The most distinctive feature of this site was a histidine in a loop that follows an acidic helix. It belonged to the target, a bacterial DUF5615 domain-containing protein, and the binder was a nanobody. All structures and all effects on binding described here were computed, and none has been tested in the laboratory.

Target sequence: MRVLFDQGTPAPLRHALIGHSVETAFELGWGTLQNGALIAAAEAEGFEVFVTTDKNLKYQQNLAGRRLAVVVLSTTSWPRIRAVTAKVLEAVESAHPGSFIEVSVE

Starting nanobody: EVQLVESGGGLVQAGGSLRLSCVASGITISDRYMAWYRQPPGNERDWVATIGLTATYYADSVKGRFTVSRDNAKNTLYLQMNSLEPEDTATYYCWDNRSKIWGQGTLVTVSS

The predicted pose of the binder on its target:
């Protein structure tokens, strides 16, 4: 799948997403886009999964009828995320059009 | 050819329960990421639940009330719906993420 990381998502996580095409908001020049603008840009460019650390996204955006799937990580900490990369990969693999999946990272 | 056939819908009173079935052919569901969606009358299709290989995920509106499961021997996906509310009224669809195939849907009507 084509996967977009927001700025809060640790870039090294991309190496655990085997079989997926990962790009970051920074790499695309989208580092200043917020929430709705970032989601709209992701859909316009044909991204399928949006990985974010912004837990408030579901309260800010109407995701009904959208194709973009969202995976939310509960922390920005790479050391903590690195310990559960298999769990993150499962969540990305489980992403469906319009889904909103939260991954709890201790 | 991949086919998904939903069944088990019907009329039920609020507080009631139903179990929906999705029988798959042309695929083996045991290694698939599959989902239930619902389309309320006059509205968009909404994601309801996903069953992955090791975990299940639910939309907030159904958490604690709905359970997705599979029976690999019958190649069948289930959605157990408890504590039904009128807002759960919709046509329910199953979805296979790999083949990107919808079923035909089964109508659930919840009366107050």
């Amino acid at each position: 799948m084509r996967v977009l990381f927001d700025q809060g998502t640790p870039a090294p996580l991309r190496h655990a997403l085997i079989g997926h095409s990962v790009e970051t908001a920074f790499e695309l020049g989208w580092g200043t886009l917020q929430n709705g603008a970032l989601i709209a840009a992701a859909e316009a460019e044909g991204f399928e999964v949006f990985v974010t650390t912004d837990k408030n996204l579901k309260y800010q955006q109407n995701l009904a009828g959208r194709r973009l799937a969202v995976v939310v990580l509960s922390t920005t900490s790479w050391p903590r995320i690195r310990a559960v990369t298999a769990k993150v990969l499962e969540a990305v693999e489980s992403a469906h059009p319009g889904s909103f999946i939260e991954v709890s990272v201790e | 050819e991949v086919q998904l056939v939903e069944s088990g819908g019907g009329l039920v009173q609020a507080g009631g329960s139903l179990r929906l079935s999705c029988v798959a052919s042309g695929i083996t569901i045991s290694d698939r990421y599959m989902a239930w969606y619902r389309q309320p009358p006059g509205n968009e299709r909404d994601w309801v639940a996903t069953i992955g290989l090791t975990a299940t995920y639910y939309a907030d509106s159904v958490k604690g009330r709905f359970t997705v499961s599979r029976d690999n021997a019958k190649n069948t996906l289930y959605l157990q719906m408890n504590s039904l509310e009128p807002e759960d009224t919709a046509t329910y669809y199953c979805w296979d993420n790999r083949s990107k195939i919808w079923g035909q849907g089964t109508l659930v009507t919840v009366s107050s």

Both chains were numbered sequentially as shown, not by an antibody scheme. The histidine was target H96. Before it, the helix carried E90, E93 and S94; after it came P97, G98 and S99, then a strand with F100 and I101. In the starting model, binder Y33, A35, Y37, T50, W95 and N97 all met H96. Binder L53 and T54 bonded to target E90, and binder D60 formed a salt bridge with target K58. The starting nanobody was the first lead.

## Candidate 1: Y57F

Mutant Y57F; the target binding was predicted to be diminished. The starting design stayed the current lead. Y57, in CDR2, had packed against target S94 and I101. Phenylalanine kept the aromatic ring and lost only the hydroxyl, yet the model gave no trustworthy placement for it. No hydrogen bond from that hydroxyl had been seen, so the contacts did not explain the drop.

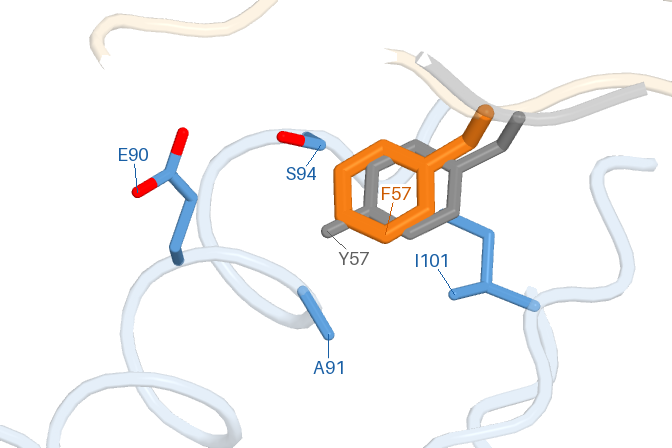
Close-up of Y57F, with the old side chain in gray, the new one in orange and target residues E90, A91, S94 and I101 in blue. Only one of the repeated predictions is pictured each time, with dashes for its possible hydrogen bonds; the text goes by what most predictions agree on, which may be fewer bonds.

## Candidate 2: Y33M

Given Y33M, the candidate was expected to fall far short of the current lead in binding the target, and the starting design was kept. In CDR1, Y33 had hydrogen-bonded to target E90 through its side chain, packed on E93 and S94, and bonded to H96 through its backbone. The modelled interface was not reliable with methionine there. A likely reason is that methionine's greasy chain cannot replace tyrosine's hydrogen bond beside these acidic residues.

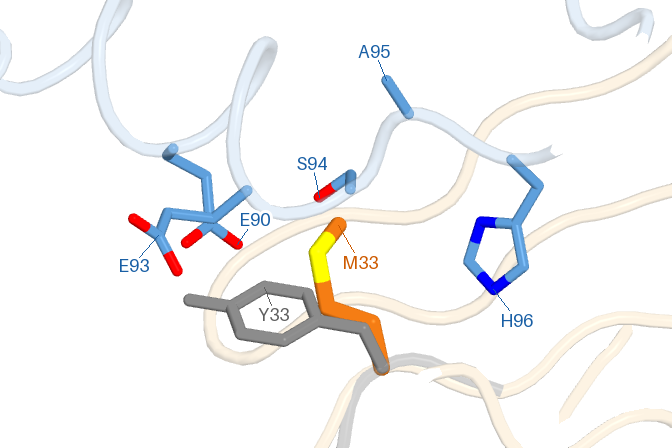
Close-up of Y33M, laid onto the earlier design's pose, with target residues E90, E93, S94, A95 and H96.

## Candidate 3: M34N/L53H

Under M34N/L53H, predicted affinity for the target went down sharply, so neither replacement was carried forward. M34, in CDR1, had made only marginal contact with target H96. L53, in CDR2, had bonded to target E90 through its backbone. Neither new residue had a dependable position in the model. Both replacements put a polar side chain where a greasy one had been, which may have unsettled the loops, but the pair could not show which one mattered.

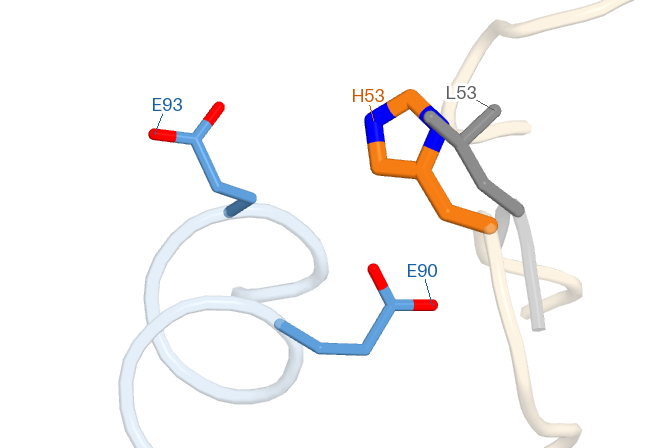
Close-up of L53H, laid onto the earlier design's pose, with target residues E90 and E93.

## Candidate 4: N97R

Mutant N97R; the target binding was predicted to be enhanced. N97R was carried forward as the new lead. N97, in CDR3, had packed on target H96 and hydrogen-bonded to the backbone of A95. In the model, R97 kept the bond to A95, added one to the backbone of E93, and packed on M1. Arginine's longer side chain, rich in hydrogen-bonding groups, probably allowed this wider reach.

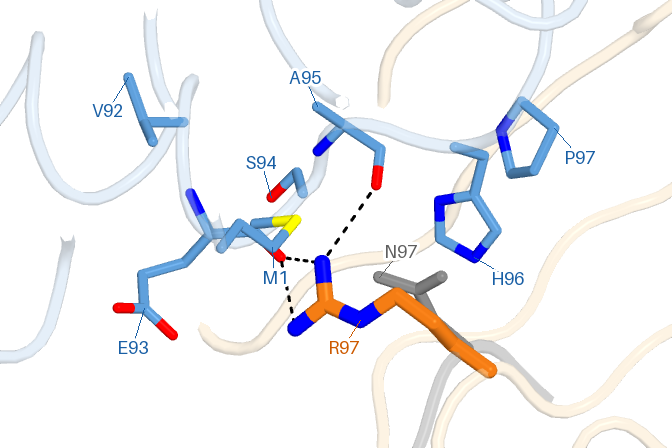
Close-up of N97R, with target residues M1, V92, E93, S94, A95, H96 and P97.

## Candidate 5: R97H

Given R97H, the candidate was expected to fall far short of the current lead in binding the target, and R97 was retained. That arginine had been packing on target M1 and bonding to the backbones of E93 and A95. No credible arrangement emerged for the histidine. It is shorter than arginine and mostly uncharged at neutral pH, so it was probably a poor substitute for that reach.

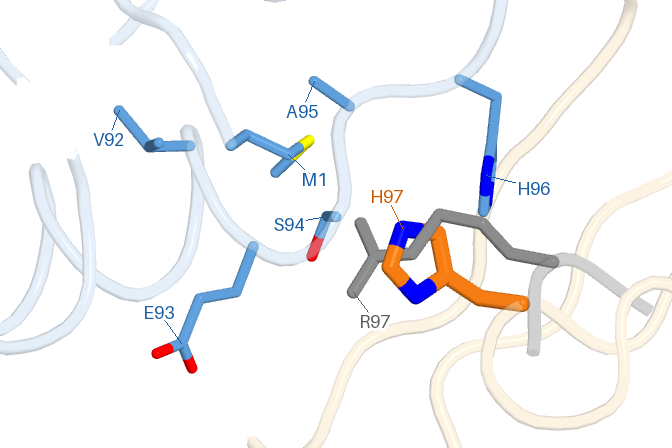
Close-up of R97H, with target residues M1, V92, E93, S94, A95 and H96.

## Candidate 6: Y58S/R97T

Under Y58S/R97T, predicted affinity for the target went down sharply, and the N97R design remained the lead. Y58, in CDR2, had made no steady contact with the target, whereas R97 in CDR3 held M1 and the backbones of E93 and A95. Neither replacement was placed with confidence. Threonine is too short to match arginine's span, which may have contributed, although the effect of Y58S was not separated from it.

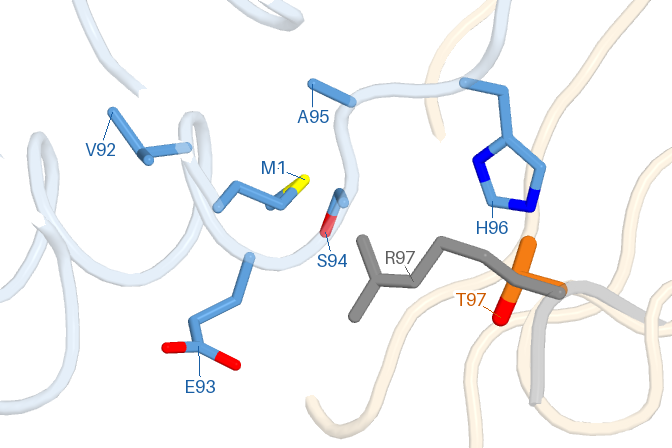
Close-up of R97T, laid onto the earlier design's pose, with target residues M1, V92, E93, S94, A95 and H96.

## Candidate 7: R32N/R97G

Mutant R32N/R97G; the target binding was predicted to be severely diminished. Both arginines stayed in the lead. R32, in CDR1, had no steady target contact; R97 had its contacts with M1, E93 and A95. The model was unsure of the interface once both were replaced. Glycine has no side chain with which to make R97's contacts, a plausible cause of the loss, but R32N may also have played a part.

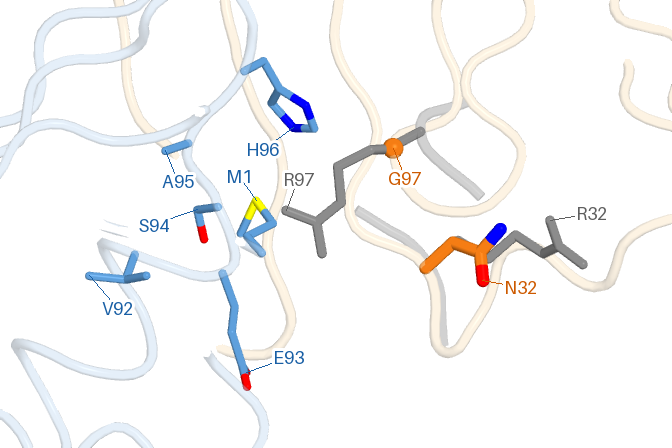
Close-up of R32N and R97G, with target residues M1, V92, E93, S94, A95 and H96.

## Candidate 8: T50I

Given T50I, the candidate was expected to surpass the current lead in binding the target. It became the lead, carrying T50I alongside N97R. T50, in CDR2, had packed on target S94 and H96 and hydrogen-bonded to H96. I50 gave up that bond but kept the packing. Nearby, binder Y37 now packed on H96 and E44 on A64 and G65, while binder D60 no longer sat close to the like-charged target E102. Isoleucine's larger greasy surface may have suited this packed spot better than a hydroxyl did.

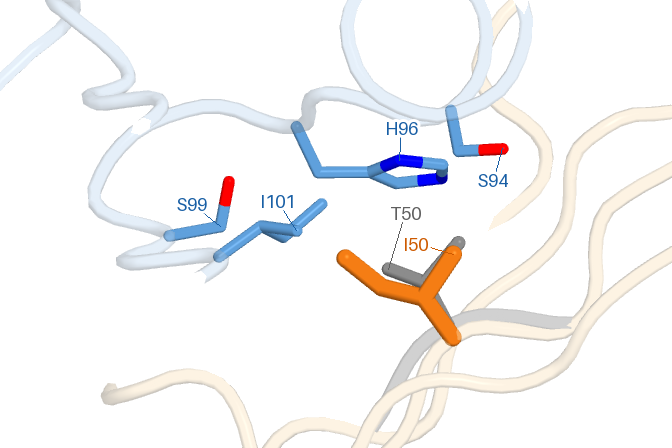
Close-up of T50I, with target residues S94, H96, S99 and I101.

## Candidate 9: A35P/A55Y

Under A35P/A55Y, predicted affinity for the target went up sharply. Both replacements joined N97R and T50I in the new lead. Residue 35, in CDR1, packed on target H96 as alanine and still did as proline. Residue 55, in CDR2, kept its backbone bond to target E90, and the new tyrosine side chain also packed on K87 and E90. Binder W47 gained packing on G98. The added aromatic surface at 55 probably helped, but the two replacements were never tried apart.

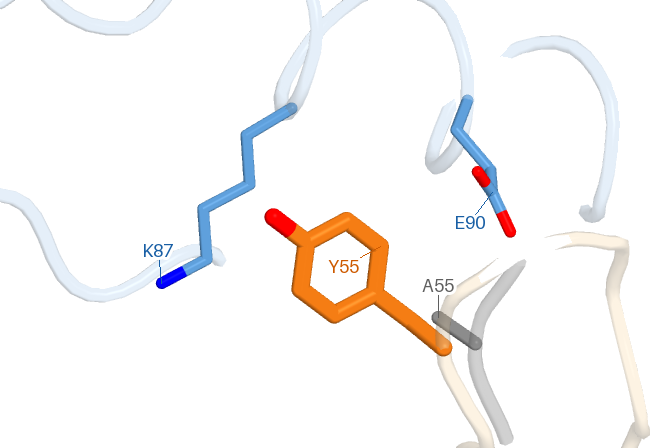
Close-up of A55Y, with target residues K87 and E90.

## Candidate 10: Y33W/T54I

Mutant Y33W/T54I; the target binding was predicted to be diminished. The current lead was unchanged. In that lead, Y33 hydrogen-bonded to target E93; W33 bonded to E90 instead, while keeping the packing on E93 and S94 and the backbone bond to H96. In CDR2, T54 had bonded to E90 through both backbone and side chain; I54 kept the backbone bond and packed on E90. The backbone bond from binder Y55 to E90 was also lost. Isoleucine cannot hydrogen-bond through its side chain, which may have weakened the hold on acidic E90, though the share of each replacement stayed unknown.

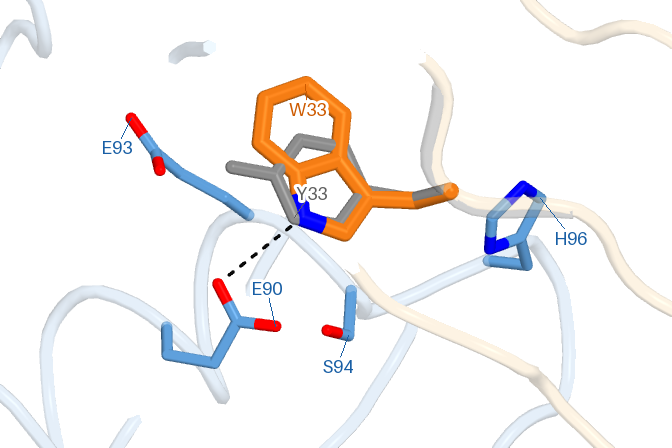
Close-up of Y33W, with target residues E90, E93, S94 and H96.

## Candidate 11: G52N

Given G52N, the candidate was expected to fall far short of the current lead in binding the target, and glycine was kept. G52, in CDR2, had made only slight contact with target E90 and S94. N52 hydrogen-bonded to both and packed on E90, an apparent gain. However, binder L53 and Y55 lost their backbone bonds to E90, and W47 lost its packing on G98. The bulkier side chain may have displaced the loop from a better fit.

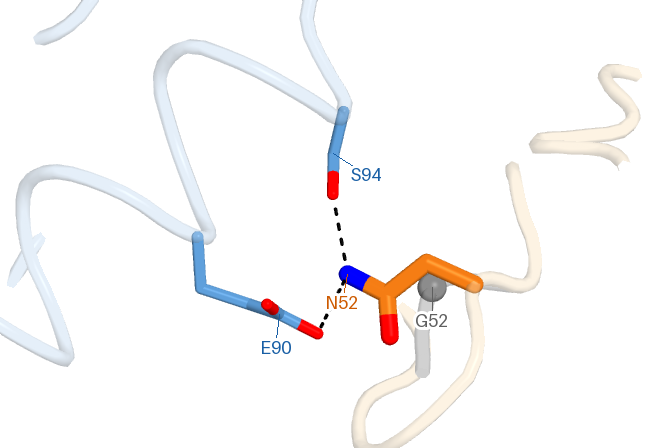
Close-up of G52N, with target residues E90 and S94.

## Candidate 12: I50W/Y55W

Under I50W/Y55W, predicted affinity for the target went down sharply, and I50 and Y55 both remained in the lead. I50 had packed on target S94 and H96; Y55 had packed on K87 and E90 and bonded to E90 through its backbone. With two tryptophans in CDR2, the model offered no position worth trusting. Their bulk may have been too much for the loop, but the trial did not show which one did the harm.

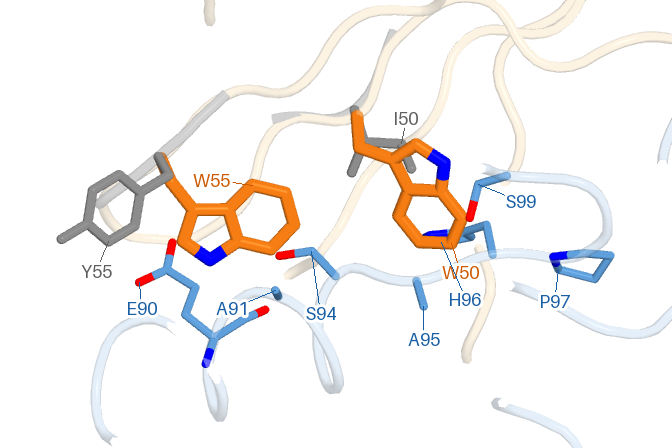
Close-up of I50W and Y55W, laid onto the earlier design's pose, with target residues E90, A91, S94, A95, H96, P97 and S99.

## Candidate 13: Y33W/I50L

Mutant Y33W/I50L; the target binding was predicted to be severely diminished. The lead kept Y33 and I50. Y33 had bonded to target E93 and H96 and packed on E93 and S94, while I50 had packed on S94 and H96. Neither replacement had a reliable pose. Leucine is as greasy as isoleucine but branches differently, so shape may matter at position 50; with Y33W present, that remained uncertain.

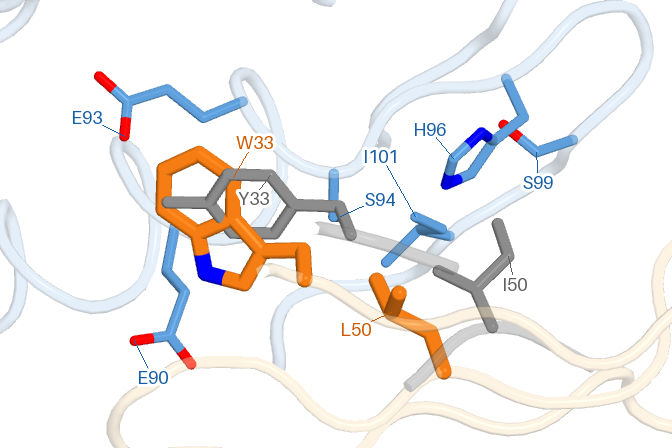
Close-up of Y33W and I50L, with target residues E90, E93, S94, H96, S99 and I101.

## Candidate 14: Y57H/R97S

Given Y57H/R97S, the candidate was expected to fall far short of the current lead in binding the target, and neither replacement was kept. In that lead, Y57 packed on target A91, S94 and I101. R97 packed on M1 and H96 and bonded to the backbones of E93 and A95. The model could not place the new side chains convincingly. Serine is much shorter than arginine, a probable handicap, but Y57H could have contributed too.

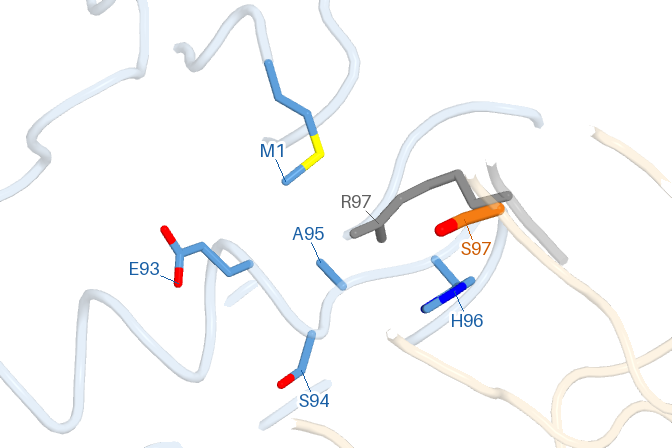
Close-up of R97S, laid onto the earlier design's pose, with target residues M1, E93, S94, A95 and H96.

## Candidate 15: I50H

Under I50H, predicted affinity for the target went down sharply, and I50 was retained. Its greasy side chain had packed on target S94 and H96. The histidine had no well-defined place in the model. Its polar ring was probably a poor match for a position that relied on packing, and here no second replacement clouded the comparison.

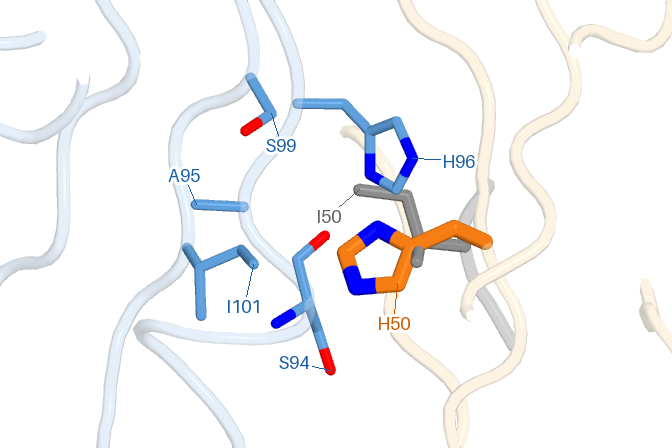
Close-up of I50H, laid onto the earlier design's pose, with target residues S94, A95, H96, S99 and I101.

## Candidate 16: R97Y

Mutant R97Y; the target binding was predicted to be severely diminished. R97 stayed in place. It had packed on target M1 and H96 and bonded to the backbones of E93 and A95. The tyrosine's position could not be modelled dependably. Tyrosine is large, but it lacks arginine's charge and flexibility, so size alone was probably not enough.

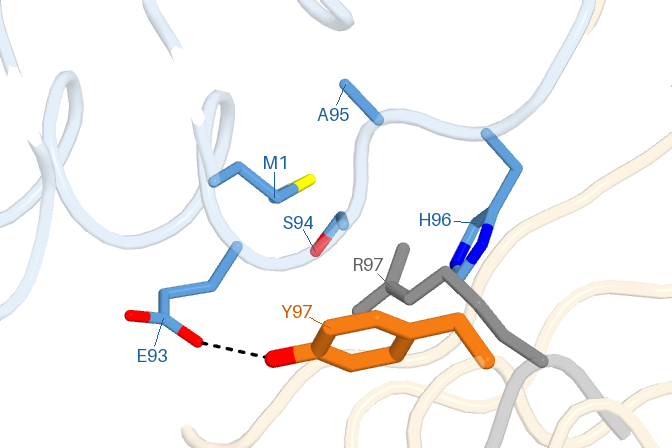
Close-up of R97Y, with target residues M1, E93, S94, A95 and H96.

## The final lead

The best design overall was the one reached with A35P/A55Y, which also carried N97R and T50I. It was predicted to bind far better than the starting nanobody.

Final nanobody: EVQLVESGGGLVQAGGSLRLSCVASGITISDRYMPWYRQPPGNERDWVAIIGLTYTYYADSVKGRFTVSRDNAKNTLYLQMNSLEPEDTATYYCWDRRSKIWGQGTLVTVSS

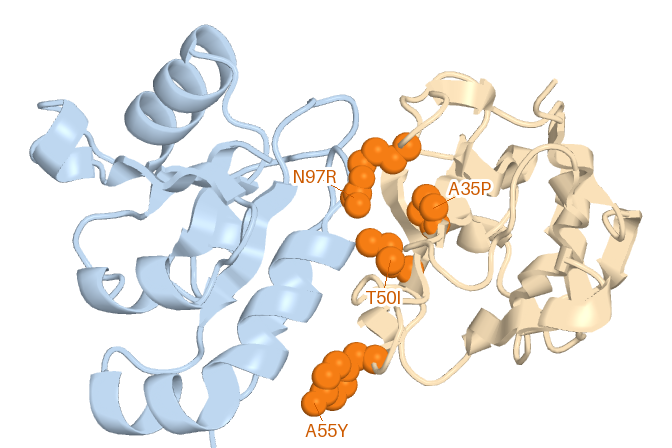
The whole final complex, with the target in pale blue, the binder in pale orange and the side chains that differ from the start as orange spheres.

## What this target wants from a binder

The predictions favored a binder that surrounded target H96 and held the acidic helix beside it. At binder position 97, they favored a long, charged arginine reaching M1 and the backbones of E93 and A95. Asparagine ranked lower, and histidine and tyrosine, each tried alone, ranked far lower. Threonine, glycine and serine also did badly, though always with a second replacement.

At position 50, isoleucine was favored for packing on S94 and H96. Threonine was weaker and histidine far weaker; the cases against tryptophan and leucine were less certain because each came with another replacement. At position 33, tyrosine suited the acidic pair E90 and E93. Methionine was clearly disfavored, while tryptophan appeared only in losing pairs.

The CDR2 loop was best kept in a shape that let its backbone bond to E90. That meant leaving glycine at 52 and, more tentatively, leucine at 53 and threonine at 54. Tyrosine at 55 added packing on K87 and E90, and proline at 35 still met H96, but their benefit was seen only together. Tyrosine at 57 was worth keeping, even though the contacts did not show why its hydroxyl mattered.

The main things to avoid were short or uncharged side chains at 97, polar ones at 50, and added bulk at 52, even where it seemed to bring new hydrogen bonds.